Side-chain changes in a minibinder designed against PagL

The starting design is a 66-residue minibinder modelled against the lipid A 3-O-deacylase PagL from Cyclobacteriaceae. All structures and outcomes described here come from computation, and none was measured in the laboratory.

Target sequence: MKKSILLLTLLVFISFTLPAQDGTLVKKDSPKFIKYLDISAEGGPMLGNGTDFGEQVRNSSTYFGIDARLGFRRGSETLYSKLYRFPTFGVGFYSATFHNANVGEPNAIYFFLNMPFSYPNNKAIKFSYFASYGLSYNFNPFDPVENPINVFIGSYRNVYAHLGFRAAYSISERTAISSTFGFKHFSNGASSLPNSGINLFPFSLGLQYKLTREDDKDYSDIEIPEHQGRTAIHFHVAPGVKEYFVGDDNNFKLGTGIHVLREFSYKYRFGLGLEHFYSGNWESRVVEPRESAFWDANSFALFGSWEWLLTENLYAPMGVGVYLHRNDFNGEWNWFYQRIGLRYRFNNNLFTGLTIKAHKGRADFFEWTLGYSIFK

Starting design: MKIFIFFLKTDNEEIRENIKGPLFFGDGLLIVDISDFDEEELEELKEQEEKLKNSSDFKKSLFVEK

Structure prediction before any mutation:
């Protein structure tokens, strides 16, 4: 898990640092990146998991976190810089306490993307939305003897996710007061149970410091070329692992799929797909004599695909699937499932990524995705 | 704190309905806080444990006192 998450984090960072294909000249007077340092503190409510033990943990916890991040805003007019109004991206470090030894005191290393609602301008207040993903560690996980009360997290290491809205108020040329409100989530994708996840609605307050001088560029004349839509066909395989109950072994899962999508704009593709899932060790979960091992081990679904395009190479796949055939004993306890995550498509049209498959928000498994795309 | 933990292969709602006052139920785990149980409540729990031990869903049970 740790090494694969670090690889995905690196690929996301690389996507935002690579030169644009349509940028043949670099202005010598302009900085390549405008750099920011942000330091903040946050607090907010911890959500329950619908259980009495979960309420006990929540009621005895007081959340406080600190955050530091290094941000980069590209100065050149690449297509995706213009589409997203010159977003800021970067890396950060998070450290928190719940004032409850049964939860732990997690740290996280993450990457982030900050998408402004306005082009760069001279106004004092600026609004944006952001997403952060990374690896967290230093939780005190569930253990039946040593820590039976933590029914939220069964692992020391977990995925870090933070989504929200940001406001920044400039108090000088280089300094702004920042504030955020959003949703923060920690979980392990059912690789170690229990895993209802830790969920927070934090509010933050902090300072942003600009490390570089900014050009006097006029952003009022931005033009975006007319979109020429494409049709994409994706083929993918996605191995993963899961536990089905506390104390279970890690069981192999494999997803495969074929999806056809149409580009409706530079930012979005929509389409349909057919998917297949194989669940290893199905024999150990089937309690009645079965008529076919194939149908016990395998499931099939139709999927409504949506892709949010973030750069020429980076996109967020998501959507909803409906099973045509499923097995409750393989964790497919609802006729509907959801997917969300990130994928990086290389210039040769191979892609890799990490997505989470879930039923009604409850994790099924992490999909460590490898695939190939054909564009028409 | 005194707790009793059932490790099960499935999240059987019938099992949950037959156990008085579970604090956590999910992922094949049923945790019951028995710190304030009286003798009748403890006997009812023991009856349910014996029924579970004879079921195909049962893996083990564990008493923990902290």
């Amino acid at each position: 898990m740790k090494k694969s998450i670090l690889l995905l984090t690196l690929l996301v960072f690389i996507s935002f640092t690579l030169p644009a294909q349509d940028g043949t000249l670099v202005k010598k007077d302009s900085p390549k990146f405008i750099k920011y340092l942000d330091i903040s503190a946050e607090g907010g409510p911890m959500l329950g998991n619908g259980t009495d033990f979960g309420e006990q943990v929540r009621n005895s916890s007081t959340y406080f976190g600190i955050d530091a991040r290094l941000g980069f805003r590209r100065g050149s007019e690449t297509l995706y810089s213009k589409l997203y109004r010159f977003p800021t991206f970067g890396v950060g470090f998070y450290s928190a306490t719940f004032h409850n030894a049964n939860v732990g005191e997690p740290n996280a290393i993450y990457f982030f993307l900050n998408m402004p609602f306005s082009y760069p301008n001279n106004k004092a207040i600026k609004f944006s939305y952001f997403a952060s993903y990374g690896l967290s560690y230093n939780f005190n996980p569930f253990d039946p003897v040593e820590n039976p009360i933590n029914v939220f997290i069964g692992s020391y290491r977990n995925v870090y996710a933070h989504l929200g809205f940001r406001a920044a108020y400039s108090i000088s040329e280089r300094t702004a007061i920042s504030s955020t409100f959003g949703f923060k989530h920690f979980s392990n994708g059912a690789s170690s149970l229990p895993n209802s996840g830790i969920n927070l609605f934090p509010f933050s307050l902090g300072l942003q410091y600009k490390l570089t001088r900014e050009d006097d560029k006029d952003y009022s004349d931005i033009e975006i070329p007319e979109h020429q839509g494409r049709t994409a066909i994706h083929f993918h395989v996605a191995p993963g692992v899961k536990e089905y109950f506390v104390g279970d072994d890690n069981n192999f899962k494999l997803g495969t799929g074929i999806h056809v999508l149409r580009e409706f704009s530079y930012k979005y593709r929509f389409g349909l797909g057919l998917e297949h899932f194989y669940s290893g060790n199905w024999e150990s979960r089937v309690v009645e004599p079965r008529e076919s091992a194939f149908w016990d081990a395998n499931s099939f679904a139709l999927f409504g695909s949506w892709e949010w395009l973030l750069t020429e190479n980076l996109y967020a796949p998501m959507g909803v699937g409906v099973y045509l055939h499923r097995n409750d004993f393989n964790g497919e306890w609802n006729w509907f499932y959801q997917r969300i995550g990130l994928r990086y498509r290389f210039n040769n049209n191979l892609f890799t990524g990490l997505t989470i498959k879930a039923h009604k928000g409850r994790a099924d498994f992490f999909e460590w995705t490898l695939g190939y795309s054909i564009f028409k | 704190m005194k707790i009793f933990i059932f490790f099960l292969k499935t999240d059987n709602e019938e099992i949950r309905e037959n156990i008085k006052g579970p604090l956590f139920f999910g992922d094949g785990l049923l945790i019951v806080d028995i710190s304030d149980f009286d003798e009748e409540e403890l006997e009812e729990l023991k009856e349910q444990e014996e029924k579970l031990k004879n079921s195909s869903d049962f893996k083990k049970s564990l008493f923990v006192e902290k």

The binder rests four strands against a site made largely of target loops. In strand 1, M1 packs on target F53 and I149, I3 on P148, and I5 and F7 on P144. In strand 2, L23 lies against target D52 and F53 and forms backbone hydrogen bonds with both, while F24 touches T51, F53 and V151. The binder's loop residue D27 contacts target L193, bonds to the V246 backbone and forms a salt bridge with R362. In strand 3, L29 meets target F142 and V246, and I31 meets F53 and F142. In strand 4, K59 lies on target F245, and K66 touches P148 and bonds to the E146 backbone.

Each trial alters the working design, the best found up to that point, and is compared with it. Changes always refer to binder positions.

Trial 1. L23E/D27F/K59R is strongly disfavored by the calculation. The variant has no reliable pose, so its contacts cannot be read. It puts a carboxylate in strand 2 near target D52, removes the loop carboxylate that paired with target R362, and alters the basic residue on target F245. These effects cannot be separated here, and the starting design remains the working design.

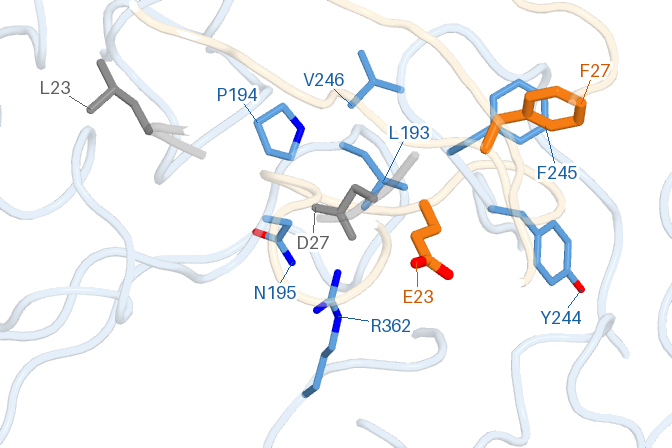
D27F and L23E laid onto the earlier design's pose, with target L193, V246 and R362; in close-ups, old side chains are gray, new ones orange and target residues blue. Throughout, dashed lines are the polar contacts of just the one model drawn; the text follows the consensus of the predictions, so the two can differ.

Trial 2. L23E/D27F is predicted to impair binding severely. Again the binder finds no dependable placement, so K59R was not needed for the previous failure. The cause lies in losing the leucine against target D52 and F53, the aspartate beside target R362, or both. Neither change is kept.

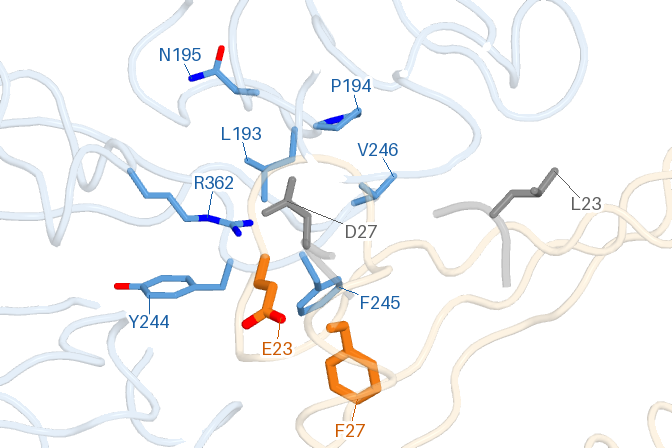
D27F and L23E superimposed on the earlier design's pose, with target L193, P194, V246 and R362.

Trial 3. The calculation favors F24Y/Q48I/K59R, which becomes the working design. Y24 keeps the phenylalanine's contacts with target T51, F53 and V151, and I48, in helix 2, has no steady target contact, like the glutamine before it. R59 still lies on target F245 and adds a hydrogen bond to the V246 backbone, plausibly through its longer reach and additional donors. That bond is the visible gain, although no change is tested alone.

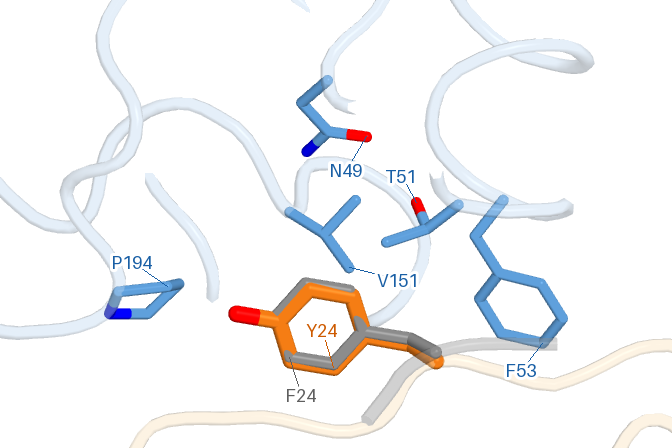
F24Y with target T51, F53, V151 and P194.

Trial 4. I3F/V64F is disfavored. In strand 1, F3 contacts target F53, whereas the isoleucine contacted P148. In strand 4, F64 takes up P148, where the valine only grazed target P144 and V145. Binder M1 loses target I149, and binder I31 loses target F142. The larger rings seem to rearrange the packing without improving it, and both are dropped.

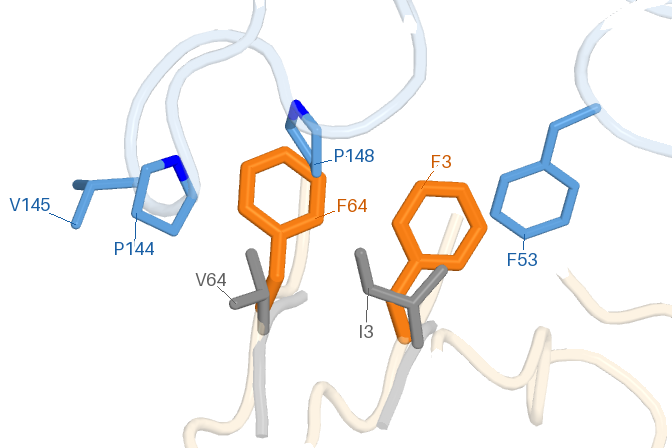
V64F and I3F with target F53, P144, V145 and P148.

Trial 5. L23R/I31V is predicted to impair binding. In the working design, L23 bonds through its backbone to target D52, and R23 keeps this bonding while adding a salt bridge to the same residue. The shorter V31 retains target F53 but no longer reaches F142. The lost hydrophobic contact may outweigh the new charge pair, or arginine may itself fit poorly. The pair is discarded.

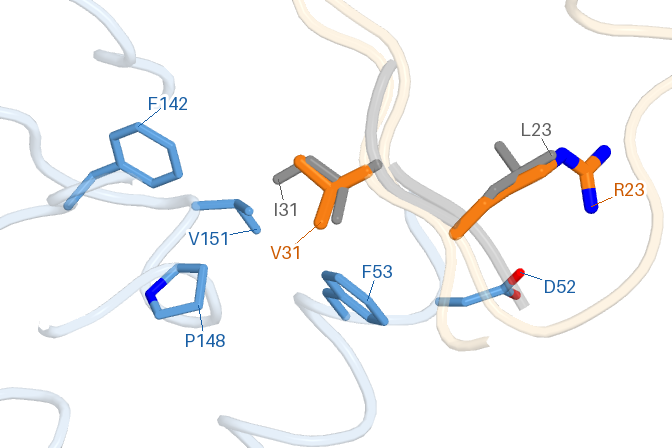
L23R and I31V with target D52, F53 and F142.

Trial 6. With F7Y/L23M, the calculation strongly disfavors the variant, and it is set aside. Y7 sits on target P144 as the phenylalanine did, and M23 preserves the backbone bonding to target D52. The contacts do not explain so large a loss.

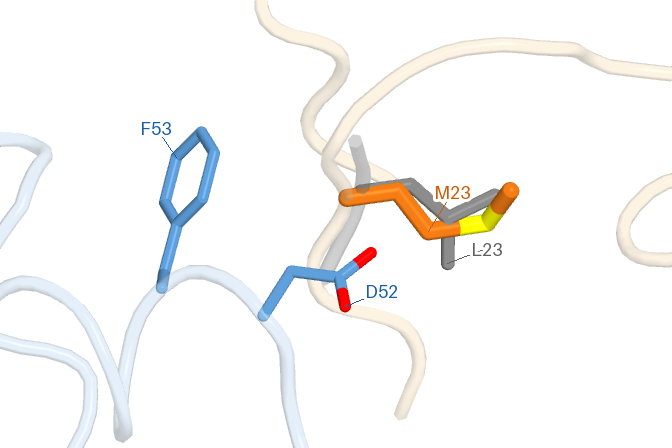
L23M with target D52 and F53.

Trial 7. G21Y/L23E is predicted to improve binding, and both changes are carried forward. In the binder loop, G21 brushed target D52, whereas Y21 has no steady contact. E23 forms backbone hydrogen bonds with target D52 and F53, packs against F53 and gains a hydrogen bond to Q56. The gain comes despite its like charge near D52 and the loss of the binder-to-target pairs M1–I149, Y24–F53 and D27–R362. Reaching Q56 may be what compensates, though Y21 could also contribute. Glutamate at 23 is thus acceptable in this setting, which casts suspicion on D27F in trials 1 and 2.

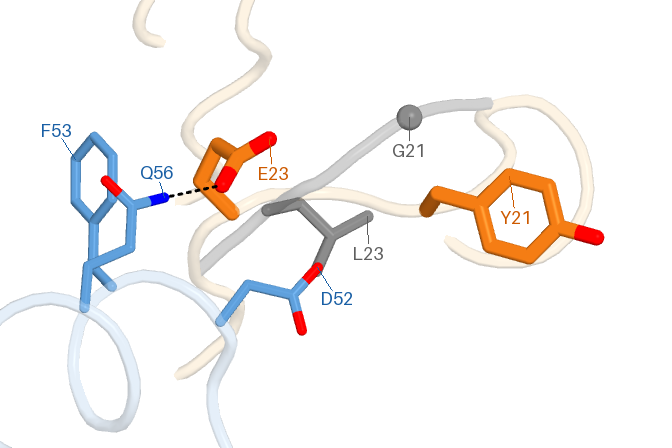
L23E and G21Y with target D52, F53 and Q56.

Trial 8. Y21Q/E23I is heavily disfavored and is not retained. Position 21 still makes no steady contact. I23 keeps the packing and backbone bond with target F53 but loses the bonds to D52 and Q56, and binder M1 comes off F53. Relieving the charge repulsion apparently does not repay these losses, although Y21Q may share the blame.

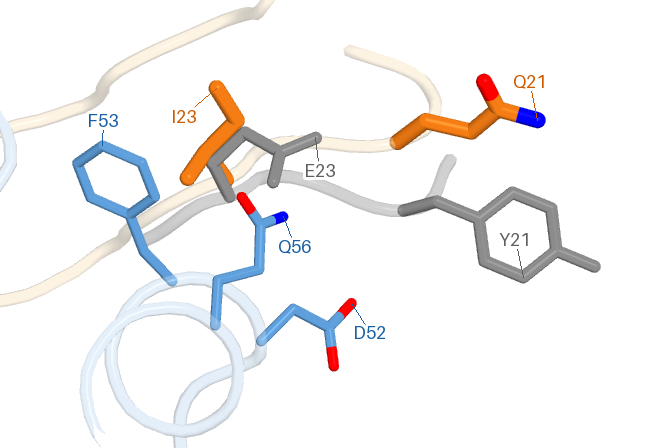
E23I and Y21Q with target D52, F53 and Q56.

Trial 9. L29M/R59Y/L62R leaves predicted binding essentially unchanged, so the working design stands. M29 covers target F142 and V246 as the leucine did. Y59 lies on target F245 and G247 and bonds to the G247 backbone in place of V246. R62, in strand 4, packs on target P144, which the leucine only skimmed. Binder F7 also gains target V246, and binder K9 gains F245. The added contacts bring no net benefit, but position 59 appears to accept another large side chain able to donate a hydrogen bond.

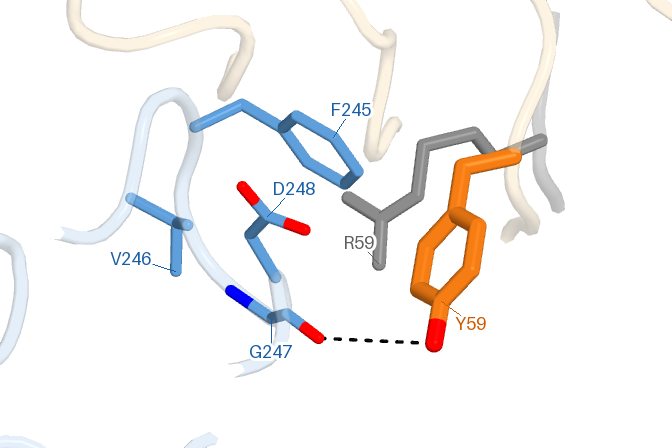
R59Y with target F245, V246 and G247.

Trial 10. D27F alone is predicted to impair binding severely and is rejected. The aspartate touched target L193 and bonded to the V246 backbone, while the phenylalanine variant has no trustworthy pose. This change could by itself account for trials 1 and 2. Because the working design currently lacks the salt bridge to target R362, the loss probably also reflects the ring's bulk or an altered binder loop.

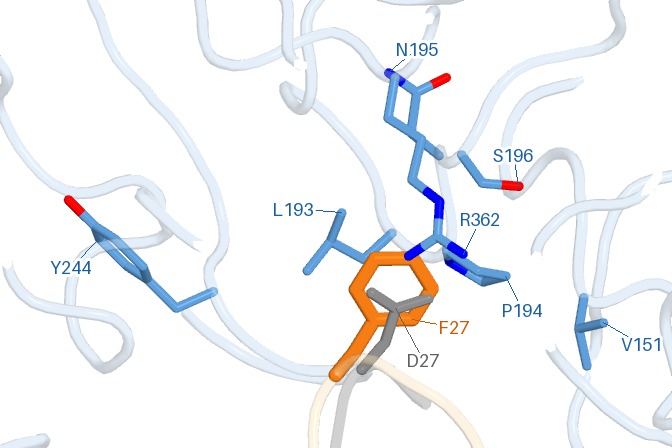
D27F with target L193, P194, N195 and R362.

Trial 11. I5Q is favored by the calculation and enters the working design. Q5 keeps the isoleucine's packing on target P144 and adds a hydrogen bond to that residue's backbone. Proline offers a nonpolar ring and a carbonyl, and glutamine can use both, which likely explains the gain. Binder K9 and L62 also settle onto target F245 and P144, respectively, and the salt bridge from binder D27 to target R362 returns.

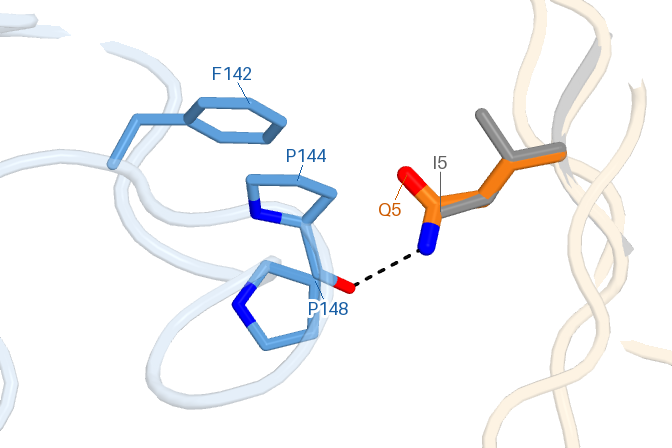
I5Q with target F142, P144 and P148.

Trial 12. The calculation strongly disfavors Y24L, so tyrosine stays. L24 touches the same target residues, T51 and V151, and binder I3 gains target F53. However, binder K9 leaves target F245, and binder E23 loses its bond to target Q56. Since phenylalanine and tyrosine both serve here, a broad ring may be needed to seat strand 2.

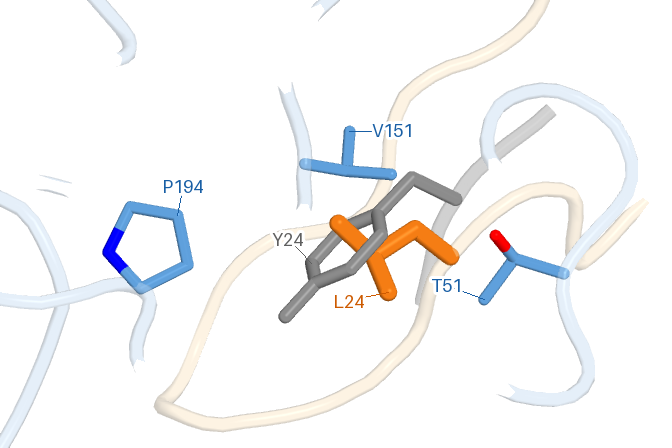
Y24L with target T51, V151 and P194.

Trial 13. Q5I/E23S/R59K is predicted to impair binding greatly and is not adopted. I5, S23 and K59 still pack on target P144, F53 and F245, respectively, and S23 keeps the backbone pairing. Gone are the hydrogen bonds to target Q56 and the P144 and V246 backbones, along with the contacts of binder L62 and V64 with target P144 and V145. The result suggests that these side-chain bonds matter collectively, without ranking them.

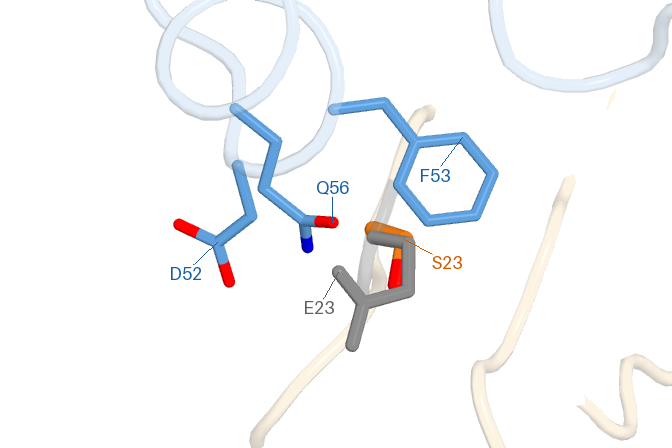
E23S with target D52, F53 and Q56.

Trial 14. M1W/Q5L/F7I, all in strand 1, is strongly disfavored. W1 has no steady contact where methionine met target F53. L5 packs on target P144 but cannot bond to it through its side chain, and I7 touches target V246 in place of P144. Binder R59 and K66 lose their bonds to the target backbone, and binder V64 leaves target V145. The disturbance extends into strand 4 and cannot be assigned to one change.

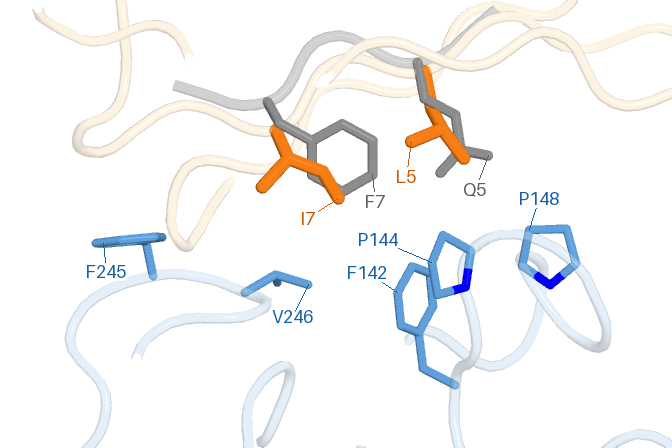
Q5L and F7I with target F142, P144, P148 and V246.

The best design overall is that of trial 11, which carries I5Q/G21Y/L23E/F24Y/Q48I/K59R. Its interface is modelled with confidence, and it is predicted to bind far better than the starting design.

Final design: MKIFQFFLKTDNEEIRENIKYPEYFGDGLLIVDISDFDEEELEELKEIEEKLKNSSDFRKSLFVEK

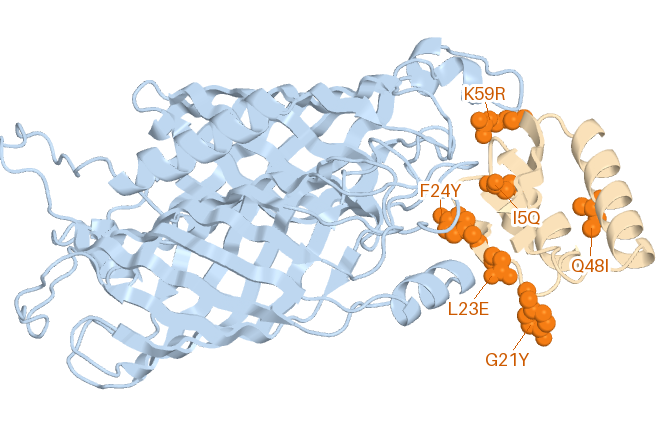
The whole final complex, with the target pale blue, the binder pale orange and side chains that differ from the start shown as orange spheres.

For this target, the predictions favor side chains that both pack and form hydrogen bonds: glutamine at binder position 5 for the target P144 backbone, glutamate at 23 for target F53 and Q56, and arginine, or perhaps tyrosine, at 59 for target F245 and the adjoining backbone. They also favor aspartate at 27, facing target L193, V246 and R362, and an aromatic ring at 24, over target T51 and V151. Single changes support the choices at 5, 24 and 27, while those at 23 and 59 rest on combinations. Binder M1, I3, F7, L29 and I31 supply nonpolar packing on target F53, F142, P144, P148 and V246.

The calculation argues most directly against phenylalanine at 27 and leucine at 24. Less certainly, it disfavors aliphatic residues at 5, replacing the glutamate at 23, larger rings at 1, 3 and 64, changing F7, and shortening I31.